User: The target is the UPF0102 protein TTE1452 from Caldanaerobacter subterraneus subsp. tengcongensis: MKKVNKKTVGSVGEKIAAQYLSKKGYKILEKNFKCKIGEIDLIALYKNQIVFVEVKTRTSVNFGLPSEAVDFHKQQKIVKIAQVYIASSNFKQYQPRFDIIEVYLNPEKLTLEKVNHILNAF

The starting binder is an antibody Fv: VH: QVQLVQSGAEVKKPGASVKVSCKAFGYTSDKQFTHWVRQAPGQGLEWVGWILARFPMTRYAQKFQGRVTMTRDTSISTAYMELSRLRSDDTAVYYCARDSQELPAALESWGQGTMVTVSS VL: DIQMTQSPSSVSASVGDRVTIACQASQYIDYSLNWYQQRPGKAPQLLIYAASRLLSGVPSRFSGSGSGTDFTLTINSLQPEDFATYYCQQTLSTPYTFGGGTKLEIK

Predicted complex (target, then binder):
Amino acid sequence: MKKVNKKTVGSVGEKIAAQYLSKKGYKILEKNFKCKIGEIDLIALYKNQIVFVEVKTRTSVNFGLPSEAVDFHKQQKIVKIAQVYIASSNFKQYQPRFDIIEVYLNPEKLTLEKVNHILNAF
Amino acid sequence: QVQLVQSGAEVKKPGASVKVSCKAFGYTSDKQFTHWVRQAPGQGLEWVGWILARFPMTRYAQKFQGRVTMTRDTSISTAYMELSRLRSDDTAVYYCARDSQELPAALESWGQGTMVTVSS
Amino acid sequence: DIQMTQSPSSVSASVGDRVTIACQASQYIDYSLNWYQQRPGKAPQLLIYAASRLLSGVPSRFSGSGSGTDFTLTINSLQPEDFATYYCQQTLSTPYTFGGGTKLEIK
């Protein structure tokens, strides 16, 4: 029986997404930013934009299933959290961008199979 | 390709408010920003602020903070800029403009401009 | 706020001339600079973004260069339709300030 912890899979996916963005010239500002209304997986700086990233991690077992979308309520929450972050930061003048990164892992080895970066996802 | 059409010219007295509309025709994305830029007669361009269409997120130049309010109605693809407590030095043409998803603050599409005249 | 200083404020030139317009930022903005053309009575039109990248449909006689704080717009072989006012704009941080403009007039 496979006992792959969802938190462990998600943590691996978020590390991969952060490395992917760094290799693409993003400066990672925050990992797992939390405030009283929720959290954002990654916050990064890219040129003149501050980028808020939702990371969706999937295993190969799930490739045949429709991708779970970030629903409208989740999007609203992420935008709200982003406003909280910006208000307390030195990045108030940057234009925000909201991205999704999908990370596909081998279910047994947790090795990277695919990254799909959706810019301006919402 | 998008076309931005703005509301008509306005004449206002000092102390009043003005609300300018900017309607988008053609393909538009609610993930793009609408920017407002003004130009006083014979003068250069001045950035006023932006609004995100999908969610009510705004940013204003500090000079306008407290006097400007940007809103939108996504059901009719229209952005609005309201400027209150008008002064004679607010006399200008007010433009709306949209950036693209891939070119932030690169203002590719512009409205025709709305002349706002503030005089006693 | 980032100040953008444009020079010259005006220039007279003839068709066929090469014209260079300068723009200087008060602080480092990397490549976050756009150039616009505004014909009399018209809204501005984007020519160049990211300091040097031509917008699709803009004639190749326009070119942009520079990074950091010093930028130039060059028009090679000036055409009659190029007589307009040109503005630079920094896009690193809000407010997205414009230069004062350069009016290009026919000699």

Where does it sit on the target?

Expert: It covers a helical face of the target, including F72, Q75, Q76, V79 and Q83, and the neighbouring loop and strand from K92 to F98. Target N48, Q49 and the terminal residues N120 to F122 complete the site. CDR-H2 lies against the helix, VH F33 and W50 rest on target Q95 and P96, and CDR-L3 meets target N48 and Q93.

Numbering runs sequentially along each chain and follows no antibody scheme. All structures and outcomes here are computed predictions of the interface, not measurements.

User: What happens with VH F33Y, M57F and Q101K together with VL S93F?

Expert: Predicted binding is much stronger, and this variant becomes the baseline. In CDR-H1, VH F33 only rests against target Q95 and P96, whereas Y33 adds a hydroxyl and hydrogen bonds to the P96 backbone. In CDR-H2, VH F57 keeps the methionine's contacts with target Q83 and P96 and also reaches V79 and F98, a largely nonpolar patch suited to a ring.

VL F93 extends the serine's contact with target Q93 to N48 and Y94. VH K101 keeps its backbone bond to target N120 but loses the packing there. Elsewhere, VH K31, W50 and R59 gain hydrogen bonds, while VH D99 loses its bond to target Q95. Fuller aromatic packing plausibly helps, but no single mutation can take the credit.

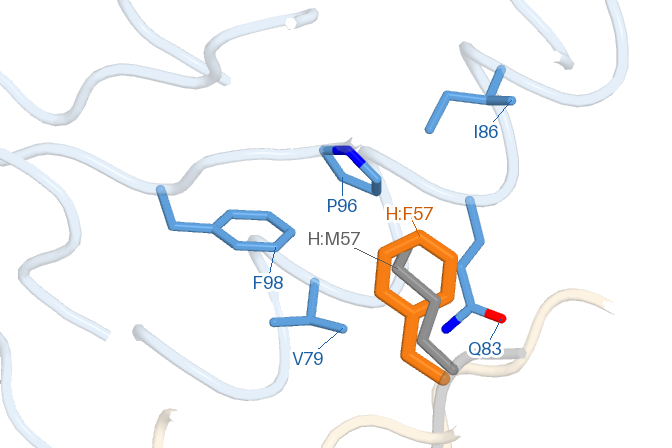
VH M57F is shown with target V79, Q83, I86, P96 and F98, with the old side chain in gray, the new one in orange and the target residues in blue. The close-ups each come from a single predicted structure, whose polar contacts are dashed; the text follows the consensus of the predictions, so the two can differ.

User: What about VH S100G, in CDR-H3?

Expert: It ranks far worse than the baseline. Neither residue makes a lasting contact with the target, but the adjacent VH K101 loses its backbone bond to target N120. The bonds from VH W50 to target Q95 and from VH R59 to the target Y94 backbone also go, though VH K31 and Y33 pick up contacts. Glycine may loosen a loop that positions its neighbours.

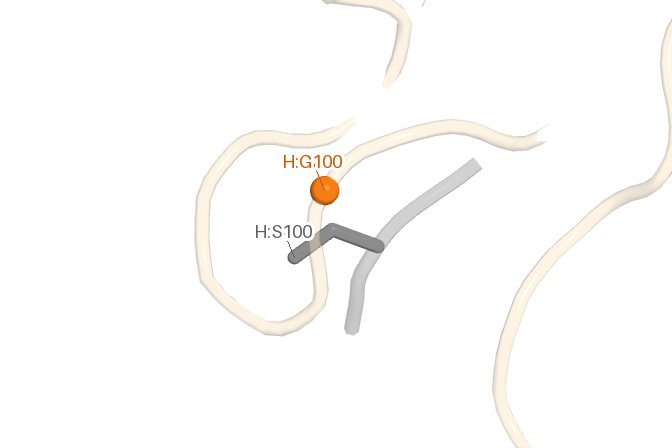
VH S100G is shown with no target residue near enough to draw.

User: How does VH F57G fare?

Expert: It comes out far behind in the prediction. Glycine removes the ring that lies against target V79, Q83, P96 and F98, and the antibody no longer has a reliable placement. The new contacts are therefore unknown, but the likely cost is leaving that nonpolar patch uncovered.

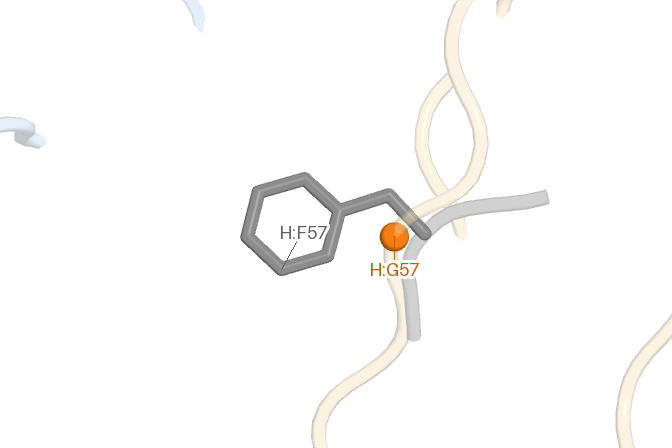
VH F57G is shown with the old binder overlaid on the new pose and no target residue close enough to draw.

User: And VH Y33D, R54E and F55I with VL T94K?

Expert: This set is predicted to be very harmful. In the baseline, VH Y33 bonds to the target P96 backbone, VH R54 bonds to target Q75, and VH F55 sits against target F72, Q75, Q76 and V79. VL T94 pairs backbone to backbone with target Q93. The variant gives up aromatic rings and alters several charges at once. Its pose is uncertain, so the damage cannot be assigned to one mutation.

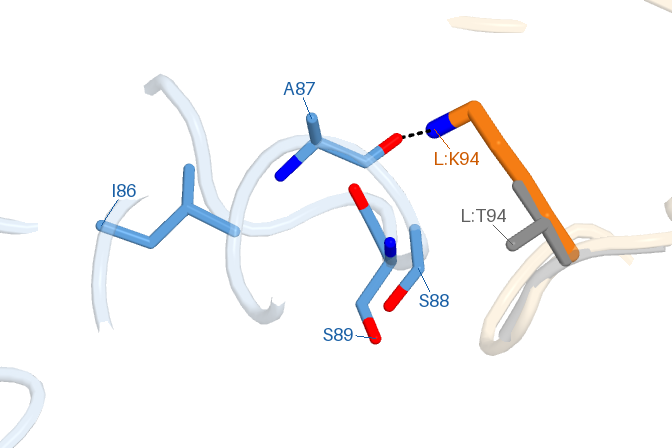
VL T94K is shown with target I86, A87, S88 and S89, with the old binder overlaid on the new pose.

User: What do VH K31D, R54E, F55I and F57G do together?

Expert: They make predicted binding much weaker. The antibody adopts a different pose, in which VH positions 54, 55 and 57 all lose steady contact with the target. VH K31 lies against target A121 and F122 and bonds to the A121 backbone, whereas D31 touches and bonds to target Y46. That new contact apparently does not make up for CDR-H2 leaving the helix.

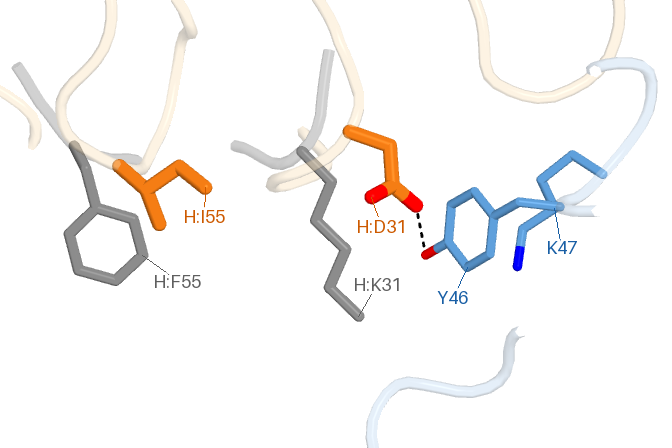
VH K31D and F55I are shown with target Y46 and K47, with the old binder overlaid on the new pose.

User: What about VH Y33N alone?

Expert: The variant ranks far worse. Tyrosine holds its hydroxyl at the end of a long, rigid ring, within reach of the target P96 backbone. Asparagine can also hydrogen bond, but it is probably too short to span that distance or fill the space. No dependable pose emerges to confirm this.

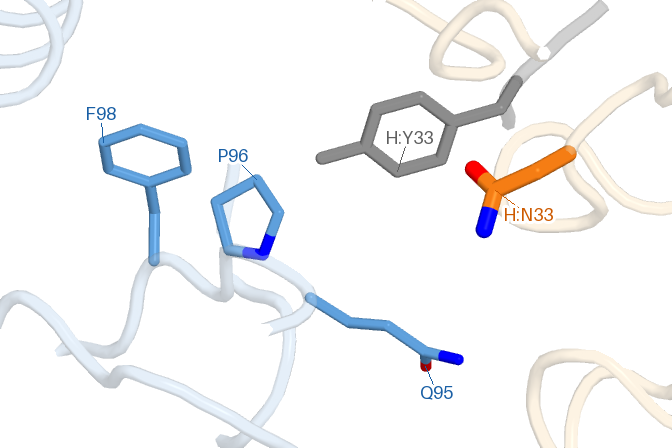
VH Y33N is shown with target Q95, P96 and F98.

User: How about VH S29F, F55L, F57M and E108G?

Expert: The prediction puts this combination far behind the baseline. VH S29 in CDR-H1 and E108 in CDR-H3 have no stable target contacts, while F55 and F57 cover the helix and the adjoining strand. With no settled pose, losing those rings is only a plausible cause. The starting design docks with methionine at VH 57, so that reversal may not be the whole explanation.

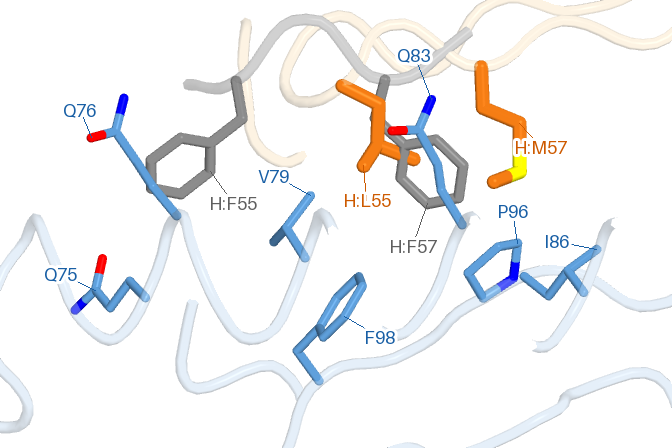
VH F57M and F55L are shown with target Q75, Q76, V79, Q83, I86, P96 and F98.

User: What does VH F55Q do?

Expert: Predicted binding is much weaker. The phenylalanine lies across target F72, Q75, Q76 and V79, and the glutamine variant cannot be placed with confidence. Although this patch includes glutamines, their methylene groups can pack against a ring, so a flexible polar side chain is probably a poor substitute.

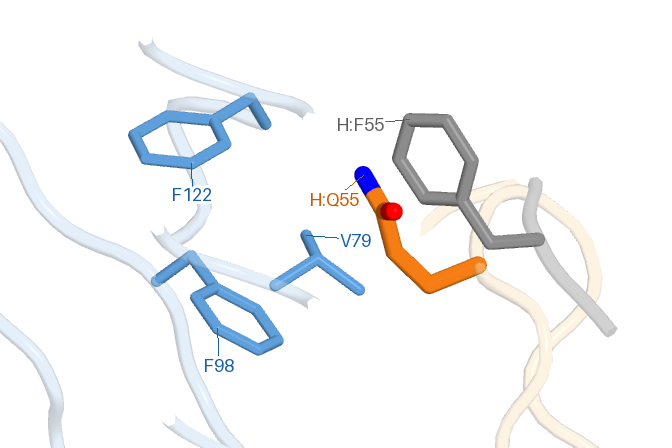
VH F55Q is shown with target V79, F98 and F122, with the old binder overlaid on the new pose.

User: And VH F55L by itself?

Expert: It too ranks far worse. Leucine keeps the position hydrophobic, yet the pose is again unresolved. Together with the glutamine result, this suggests that the helix around target F72 needs the size and flat face of a ring as well as nonpolar character.

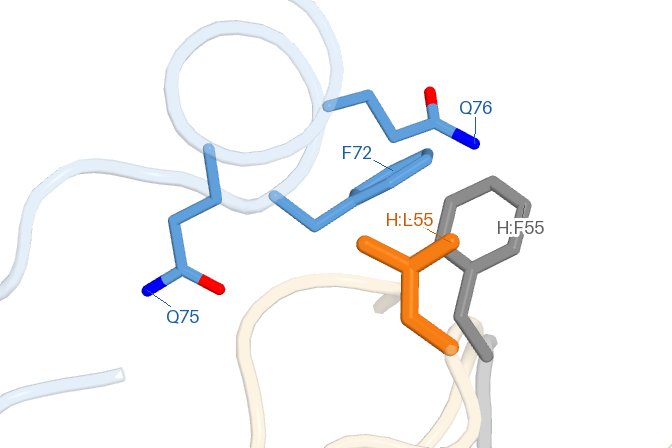
VH F55L is shown with target F72, Q75 and Q76, with the old binder overlaid on the new pose.

User: What about VH Q32G, in CDR-H1?

Expert: It is predicted to be helpful and joins the baseline. Neither residue holds a contact with the target, so the effect appears indirect. VH L52 now meets target V79, VH P104 meets target Q49, and VH R59 gains a bond to the target Q93 backbone. In exchange, VH K31 stops packing against target A121 and F122, and VL F93 against target N48. Removing the side chain may let the surrounding loops settle more favorably.

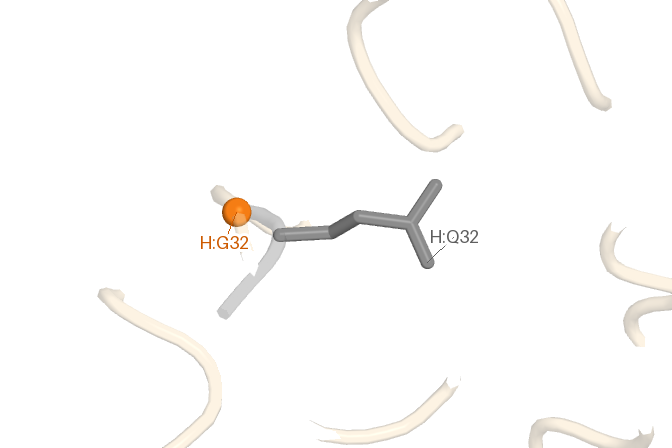
VH Q32G is shown with no target residue near enough to draw.

User: What happens with VH K31V, F57D, R59F and D99R?

Expert: Predicted binding is far weaker than for the new baseline. VH K31 and D99 only graze the target there, but F57 covers the nonpolar patch and R59 bonds to the backbone of target K92, Q93 and Y94. Aspartate would bring a charge to that patch, and a phenylalanine side chain cannot donate arginine's hydrogen bonds. Either could matter, but the mutations come together and yield no trustworthy pose.

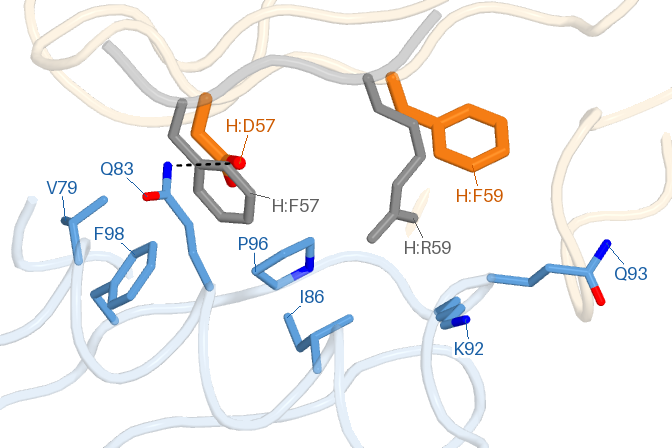
VH F57D and R59F are shown with target V79, Q83, I86, K92, Q93, P96 and F98.

User: And VH F55V, F57G and D99E with VL T94K?

Expert: This variant comes out far behind in the prediction. Its placement is unclear, so only the old contacts offer clues. VH D99 just brushes target Q95, and VL T94 bonds to target Q93 through its backbone, which lysine could in principle also do. Stripping the VH F55 and F57 rings from the helix is the likelier cause, since F57G alone already ranks far worse.

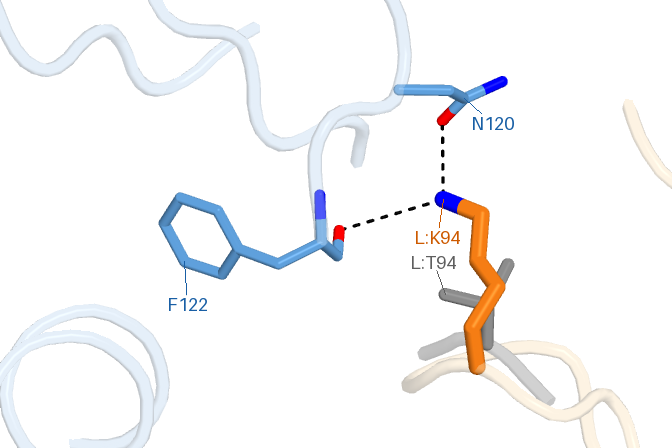
VL T94K is shown with target N120 and F122, with the old binder overlaid on the new pose.

User: How does VH Y33H compare?

Expert: It is predicted to be very harmful. Histidine is aromatic and can hydrogen bond, but no convincing pose forms with it. Its smaller, more polar ring may neither reach the target P96 backbone as tyrosine does nor cover target Q95 and P96 as the starting phenylalanine does.

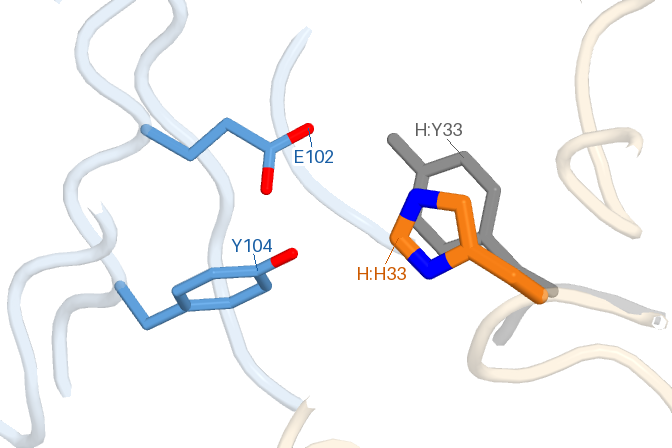
VH Y33H is shown with target E102 and Y104, with the old binder overlaid on the new pose.

User: What about VH K101H, in CDR-H3?

Expert: It ranks slightly better and is carried into the baseline. Histidine makes the same backbone hydrogen bond to target N120 as lysine and the original glutamine. A bond made through the main chain can accommodate different side chains, and the contacts do not explain the small gain.

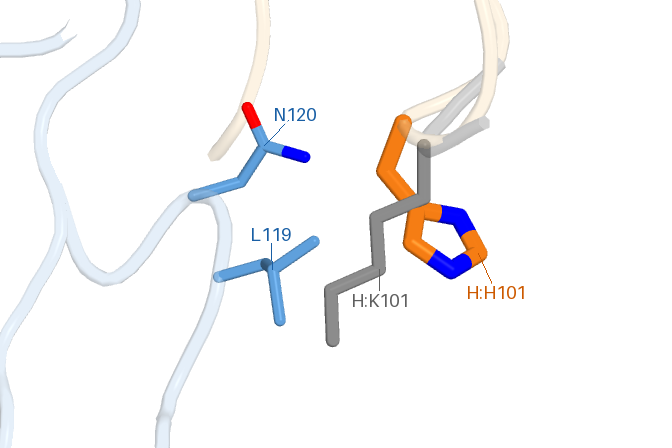
VH K101H is shown with target L119 and N120.

User: What do VH F57N and P104Q do with VL L92N and F93S?

Expert: They leave predicted binding much weaker. In the baseline, VH F57 touches target V79, Q83, I86, P96 and F98, and VH P104 rests on target Q49 and Q95. VL L92 lies against target N48 and bonds to it through its own backbone, while VL F93 covers target Q93 and Y94. Each mutation swaps a nonpolar side chain for a polar one, probably costing packing across the site, though the resulting pose is too uncertain to show where.

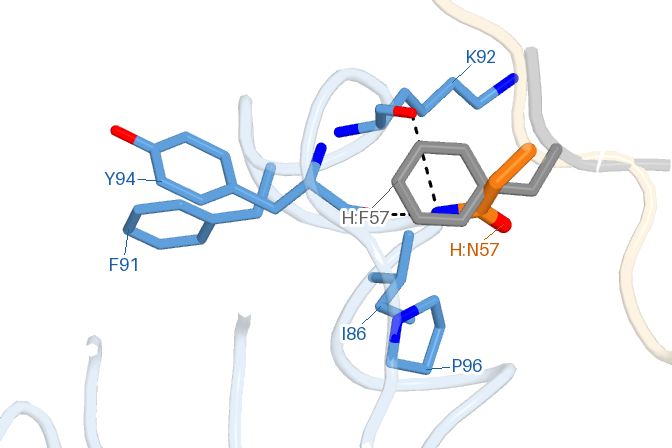
VH F57N is shown with target I86, F91, K92, Y94 and P96, with the old binder overlaid on the new pose.

User: Which design ranks best overall?

Expert: The best differs from the start by VH Q32G, F33Y, M57F and Q101H, plus VL S93F. Its predicted binding is much stronger than the starting design's, and its interface is modelled with confidence.

Its sequence is: VH: QVQLVQSGAEVKKPGASVKVSCKAFGYTSDKGYTHWVRQAPGQGLEWVGWILARFPFTRYAQKFQGRVTMTRDTSISTAYMELSRLRSDDTAVYYCARDSHELPAALESWGQGTMVTVSS VL: DIQMTQSPSSVSASVGDRVTIACQASQYIDYSLNWYQQRPGKAPQLLIYAASRLLSGVPSRFSGSGSGTDFTLTINSLQPEDFATYYCQQTLFTPYTFGGGTKLEIK

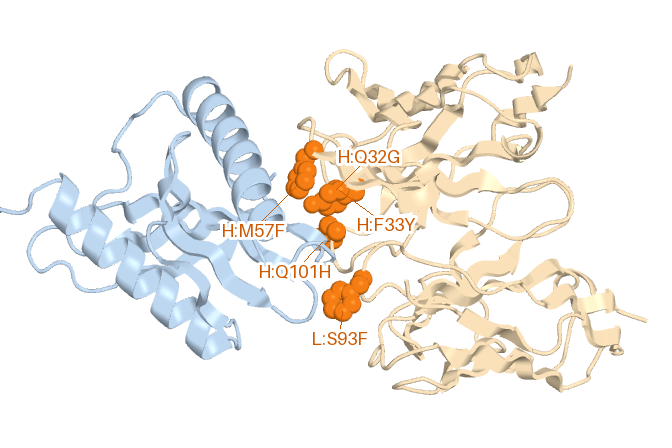
The whole final complex is shown with the target in pale blue, the binder in pale orange and the side chains that differ from the start as orange spheres.

User: What does this target want from a binder?

Expert: The predictions favor large aromatic side chains at the core of the site. VH F55 covers the helix from target F72 to V79, VH F57 bridges that helix and target P96 and F98, and VH Y33 bonds to the target P96 backbone. Single mutations support each of these choices.

Around that core, the favored design has VH R59 bonding to the backbone of target K92 to Y94, and VH W50 and VL Y96 bonding to target Q95. The CDR-L3 backbone engages target N48 and Q93, while VH L52, VH P104 and VL F93 add packing. These roles rest on modelled contacts, since no variant isolates them. VH 101 holds target N120 through its backbone, with histidine slightly preferred to lysine.

The predictions disfavor smaller or more polar replacements for VH Y33, F55 and F57, even histidine at 33 or leucine at 55. Positions that make no direct contact also need individual attention, as glycine is favored at VH 32 but strongly disfavored at VH 100.